Engineer: The target is TsaE, a tRNA threonylcarbamoyladenosine biosynthesis protein from Gammaproteobacteria.

Target sequence: MKKYLPSTEATEQFGAALWTLLPEKGVIFLQGDLGMGKTTLVRGFLRASGFKGAVKSPTFTLVEEYTLGERKIFHFDLYRLNDPEELEWIGIRDYFEQNCLCFIEWAERGTGFLPQPELIISLTAEGLGRNIRFNTVSHD

Starting nanobody, numbered sequentially rather than by an antibody scheme: QVQLVESGGGLVQAGGSLRLSCAASGFTISEAILAWYRQAPGKEREWVAAIFALLNNTKYADSVKGRFTISRDNAKNTVYLQMNSLKPEDTAVYYCYVDDEDEYWGQGTQVTVSA

Folding the sequences together gives this model.
Amino acid sequence: MKKYLPSTEATEQFGAALWTLLPEKGVIFLQGDLGMGKTTLVRGFLRASGFKGAVKSPTFTLVEEYTLGERKIFHFDLYRLNDPEELEWIGIRDYFEQNCLCFIEWAERGTGFLPQPELIISLTAEGLGRNIRFNTVSHD
Amino acid sequence: QVQLVESGGGLVQAGGSLRLSCAASGFTISEAILAWYRQAPGKEREWVAAIFALLNNTKYADSVKGRFTISRDNAKNTVYLQMNSLKPEDTAVYYCYVDDEDEYWGQGTQVTVSA
């Protein structure tokens, strides 16, 4: 699946639509260069969920946690990760065992230490806007 | 060229069942976002059910969980909404929605549930 997003507002609106589409639990990789709208997409999703607080980029904090009643949403950004083994040091597997949906930006920086994602969302430039693409990982 | 043709609406007594169909032409639904929306007189349009076909993941509005089932048949390029245990509150125009590269809406089909 592929869709054109003409603006930041369209990206946020599409993120909001994902609230009705994504599973309640699992791991989602967000791919795209810096500034392609990965965090904007997550912001839209969180707004649609009813979360009222500030939505912060996790670039410097590694992870931001959002609590929605009994559910949790974790938003990771591995851009500043120096060594994938650092994920073991922070106990990243404990996050994935919770009743949570995890968005992971820059997942390639954590190769070998991340679970197989339910979905890969890719944002790329096209003209003045962005293309969003959705892919799954094949299994037998 | 893209068309969505809805059918299966009508009048039914409370507790009854209806099955809505939405036949798509001009594109393939196999990886699309597929949904049903409804609009009752004097109310805003509301989301009812969705399939993200790529994930084969289904979600339902709380008001219809356990009573409605969204499904698809890729060979017929058709989306369905099975509506069981219908209530008067389910009375509305039901719209098929498909989103892939572009968004498409059906013309709507009336469902009327009498007490």

Analyst: All structures and binding outcomes here are predictions, with no experiments behind them.

Engineer: The first step is F52Y, in the binder's CDR2. What happens?

Analyst: It is predicted to weaken binding greatly. F52 rests against the target's M1, L21 and F134, while the tyrosine variant has no reliable bound structure. Its added hydroxyl is probably hard to bury among those nonpolar side chains. The starting design remains the template, the best so far, on which edits are made.

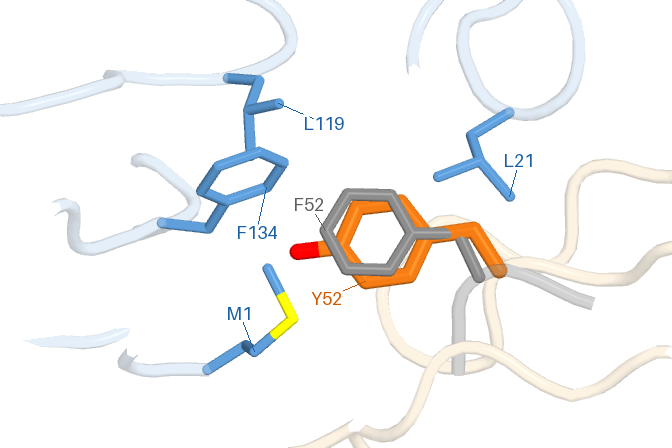
Binder edit F52Y, with the old side chain gray, the new one orange, and target M1, L21, L119 and F134 blue. Here and below, any dashes link polar atoms that lie close in one sampled model; only those that persist from model to model count as bonds in the text.

Engineer: What about D99S, in CDR3?

Analyst: That is a predicted gain, and S99 enters the template. Aspartate forms a salt bridge with target K3, whereas serine hydrogen-bonds to it. A small, neutral partner may cost less to strip of water.

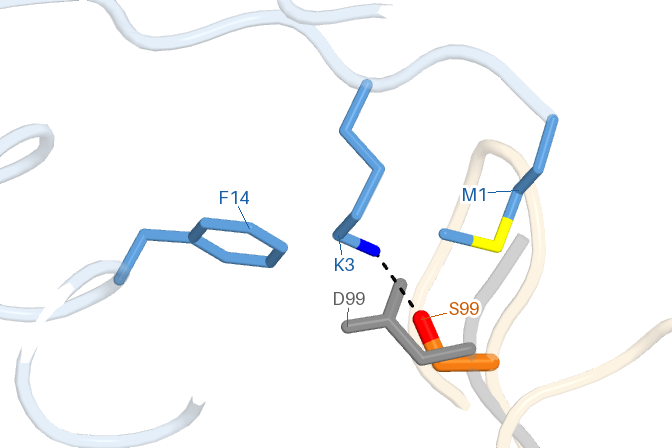
D99S beside target M1, K3 and F14.

Engineer: And L55V+E101D, in CDR2 and CDR3?

Analyst: The pair comes out behind in the prediction and is dropped. Valine retains leucine's contact with target L119. E101 only grazes target K2 and K3, while D101 hydrogen-bonds to the K2 backbone, and binder N57 gains a backbone bond to target L22. Those additions don't explain the loss. The shorter valine may fill its space less well, but neither edit is tested alone.

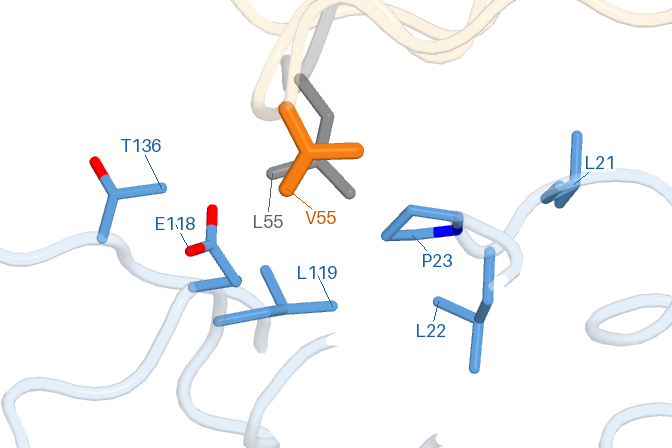
L55V near target L21, P23 and L119.

Engineer: How does S99P+D100E fare in CDR3?

Analyst: It is a large predicted loss, with no dependable binding arrangement. In the template, S99 and the backbone of D100 both hydrogen-bond to target K3. Proline removes the hydroxyl and constrains the loop, which could disturb both bonds, though the longer glutamate may contribute.

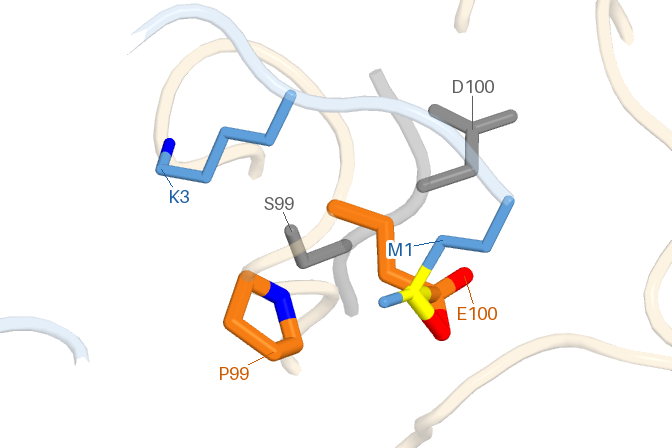
S99P+D100E with target M1 and K3.

Engineer: What does F52N do?

Analyst: It is computed to be strongly unfavorable, and its placement is uncertain. The template's ring lies among target M1, L21, L22 and F134. Asparagine is smaller and, like tyrosine, adds polarity, which suggests this patch needs a fully nonpolar partner.

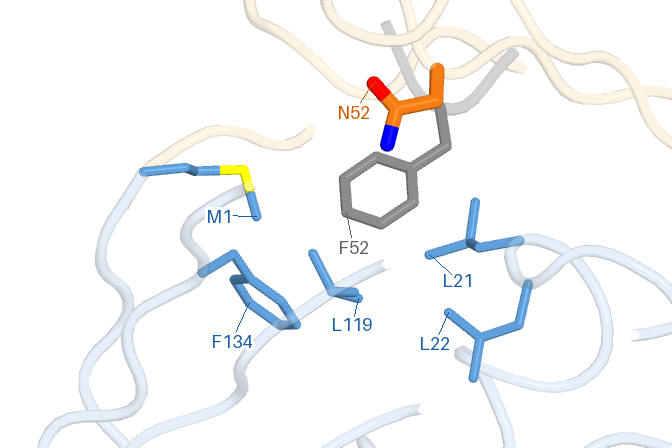
F52N laid onto the earlier pose, with target M1, L21, L22 and F134.

Engineer: And N57D, also in CDR2?

Analyst: It falls far behind in the prediction, without a credible complex. N57 hydrogen-bonds to the backbone of target L21 and leans on P23. Aspartate has a similar shape but no side-chain donor, so it may put a negative charge against a backbone oxygen.

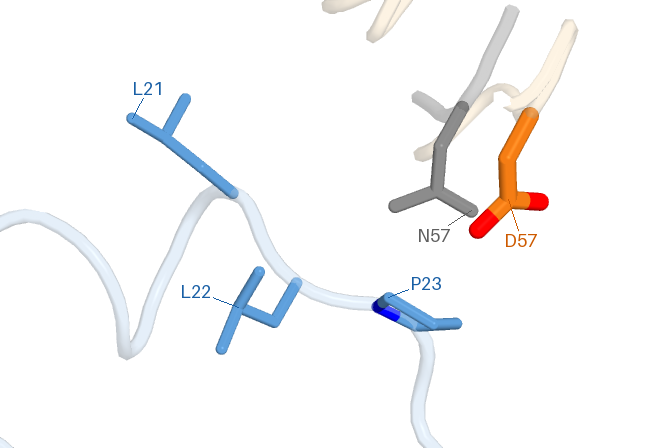
N57D beside target L21, L22 and P23.

Engineer: What about N57H?

Analyst: Histidine is predicted to weaken binding, so N57 stays. The ring touches target L22 and P23, but the bond to the L21 backbone disappears, as does binder K59's bond to the L22 backbone. Ring contact seems a poor substitute for those hydrogen bonds.

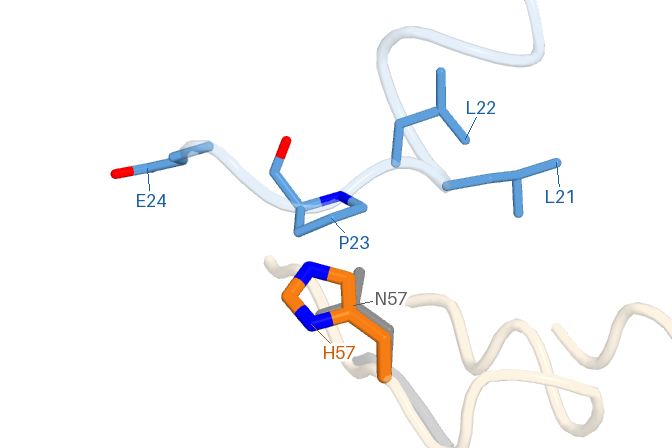
N57H with target L21, L22, P23 and E24.

Engineer: How about I33W+L55A, across CDR1 and CDR2?

Analyst: Together they bring a large predicted loss and no trustworthy fit. I33 contacts target M1 and L21, and L55 contacts target L119. Tryptophan could crowd one site while alanine leaves a gap at the other, but their effects can't be separated.

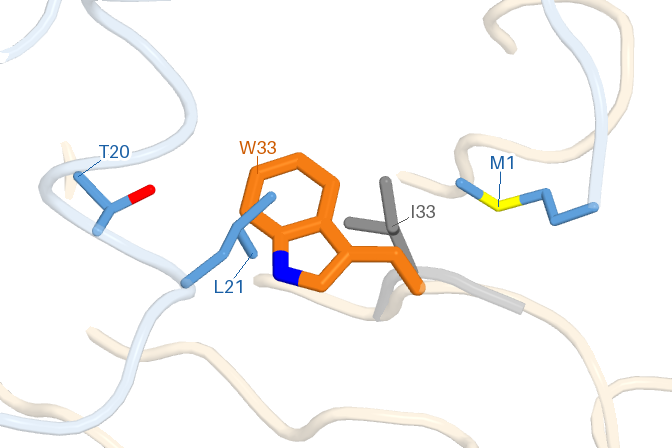
I33W laid onto the earlier pose, with target M1, T20 and L21.

Engineer: And I33N alone?

Analyst: This is computed to be highly unfavorable, leaving the binding mode unresolved. An amide replaces the hydrocarbon against target M1 and L21. Since the size changes little, lost nonpolar character is the likely cause.

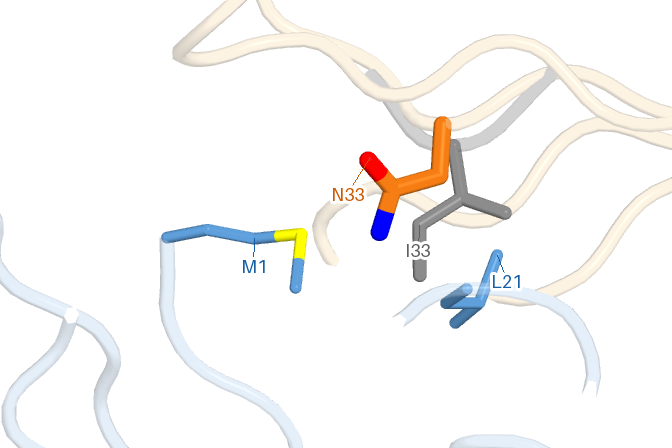
I33N overlaid on the earlier pose, beside target M1 and L21.

Engineer: What happens with L54I, in CDR2?

Analyst: It comes out ahead in the prediction and joins the template. Both isomers sit against target F134 and T136, so the contacts alone don't explain it. Branching nearer the backbone may suit that surface better.

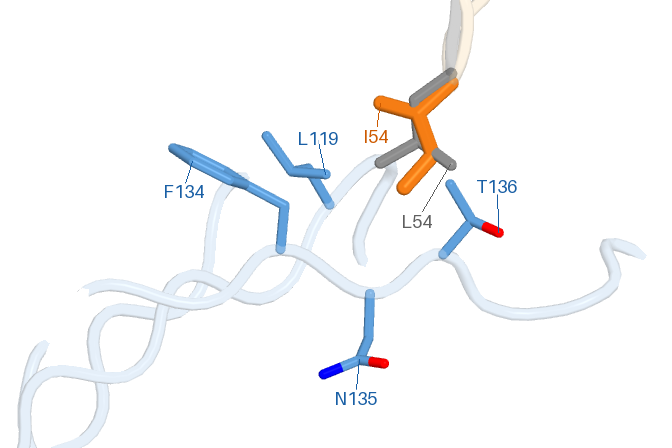
L54I near target L119, F134, N135 and T136.

Engineer: And E103L, in CDR3?

Analyst: Binding is predicted to weaken sharply, with no convincing placement. E103 only brushes target K3, which hardly accounts for so large an effect. Its charge may complement the target's lysines, or its polarity may help the loop keep its shape.

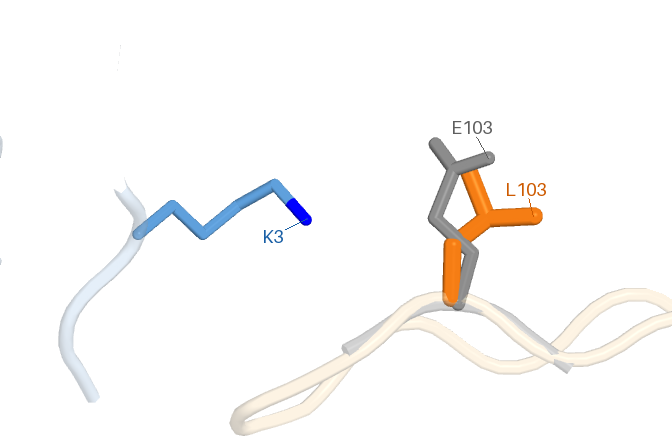
E103L laid onto the earlier pose, with target K3.

Engineer: How does F52Y do on the current template?

Analyst: Again it is a large predicted loss without a reliable complex. F52 now nestles among target L21, L22, L119 and F134. The intervening edits apparently make that pocket no more welcoming to a hydroxyl.

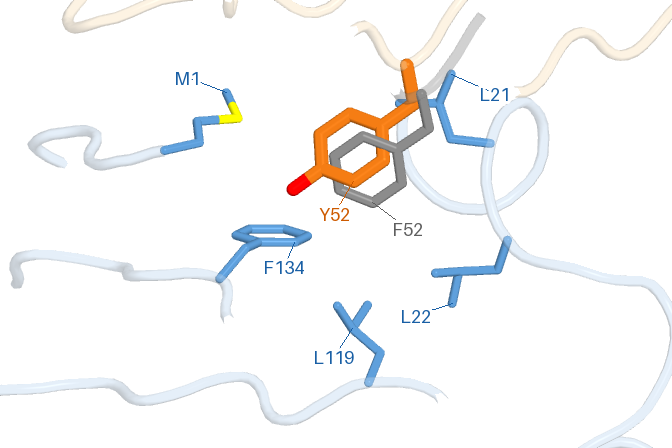
F52Y among target L21, L22, L119 and F134.

Engineer: What about E31F+N57F, in CDR1 and CDR2?

Analyst: The pair lands far behind in the prediction and cannot be placed with confidence. E31 scarcely reaches target M1, while N57 bonds to the target's L21 backbone and touches P23. Phenylalanine cannot make that bond, which fits the other losses at 57, although E31F could also matter.

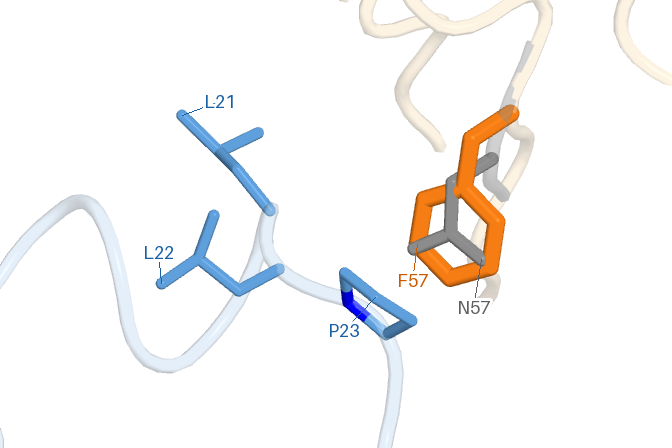
N57F beside target L21, L22 and P23.

Engineer: And E31D?

Analyst: Predicted binding is essentially unchanged, and the template keeps E31. Either acid makes only glancing contact with target M1, so length seems to matter little here.

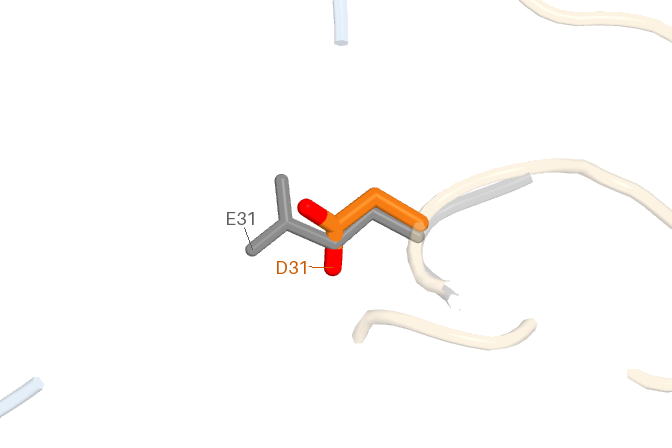
E31D, with no target residue close enough to be drawn.

Engineer: What does L55I+K59R do in CDR2?

Analyst: It is predicted to strengthen binding, and both edits enter the template. I55 keeps the contact with target L119. Like lysine, R59 hydrogen-bonds to the target backbone at W19 and L22 and lies against T20 and L21, with the target's similarly charged R71 nearby. The partners are unchanged, so a subtler improvement in fit is plausible, but neither edit can be credited alone.

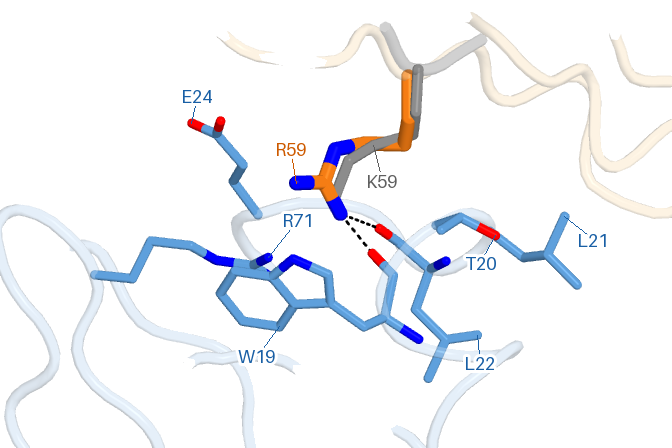
K59R with target W19, T20, L21, L22 and R71.

Engineer: And I55R+D100I, in CDR2 and CDR3?

Analyst: That is computed to be very unfavorable, with no well-defined bound position. Arginine puts a charge where I55 meets the target's nonpolar L119. D100 bonds to target K3 through its own backbone, which isoleucine might reposition. Either edit could be responsible.

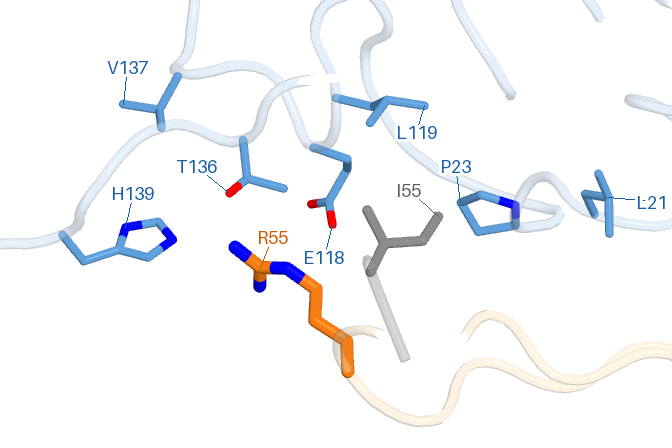
I55R laid onto the earlier pose, near target L21, P23, E118 and L119.

Engineer: What about I54Y?

Analyst: The predicted loss is large, and no dependable complex emerges. I54 rests on target F134 and T136. That site accepts leucine and isoleucine, so tyrosine is probably too bulky or too polar at its tip.

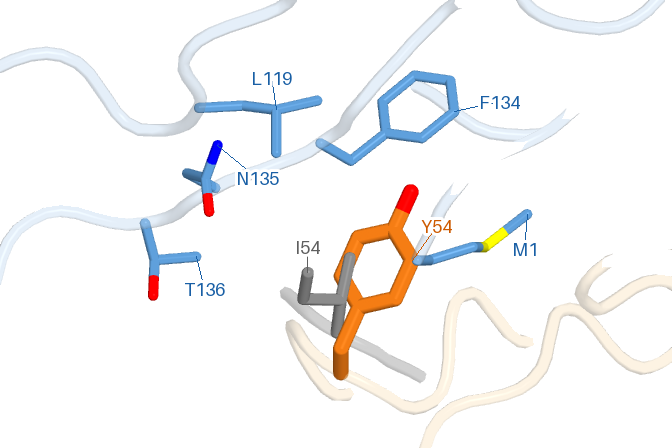
I54Y overlaid on the earlier pose, with target L119, F134 and T136.

Engineer: Which design is best overall?

Analyst: The template carrying L54I+L55I+K59R+D99S. It comes out far ahead of the start in the prediction, with moderate confidence in its modelled interface.

Final sequence: QVQLVESGGGLVQAGGSLRLSCAASGFTISEAILAWYRQAPGKEREWVAAIFAIINNTRYADSVKGRFTISRDNAKNTVYLQMNSLKPEDTAVYYCYVSDEDEYWGQGTQVTVSA

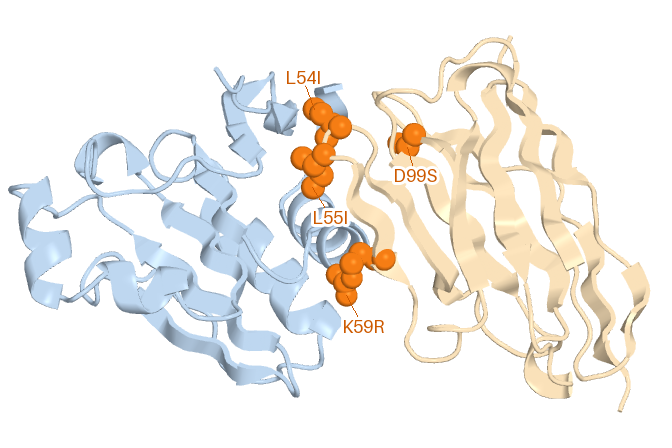
The whole final complex, with the target pale blue, the binder pale orange, and side chains that differ from the start as orange spheres.

Engineer: What does this target want from a binder?

Analyst: The predictions favor a closely fitted nonpolar core. Binder F52 sits among target M1, L21, L22, L119 and F134, flanked by medium aliphatic side chains: I33 on target M1, F14 and L21, I54 on F134 and T136, and I55 on L119. The binder's framework W47 rests on target T20, though no step tests it.

Beside that core, they favor hydrogen-bond donors for the target backbone, with N57 reaching L21 and R59 reaching W19 and L22. CDR3 supplies polar partners for the target's lysines: the small S99 and the D100 backbone bond to K3, and E101 forms a salt bridge with K2.

The predictions argue against added polarity at binder positions 33 and 52, tyrosine at 54, an acid or a ring at 57, and leucine in place of E103. Shortening or charging position 55 and putting proline at 99 also look unfavorable, though that evidence comes only from paired edits.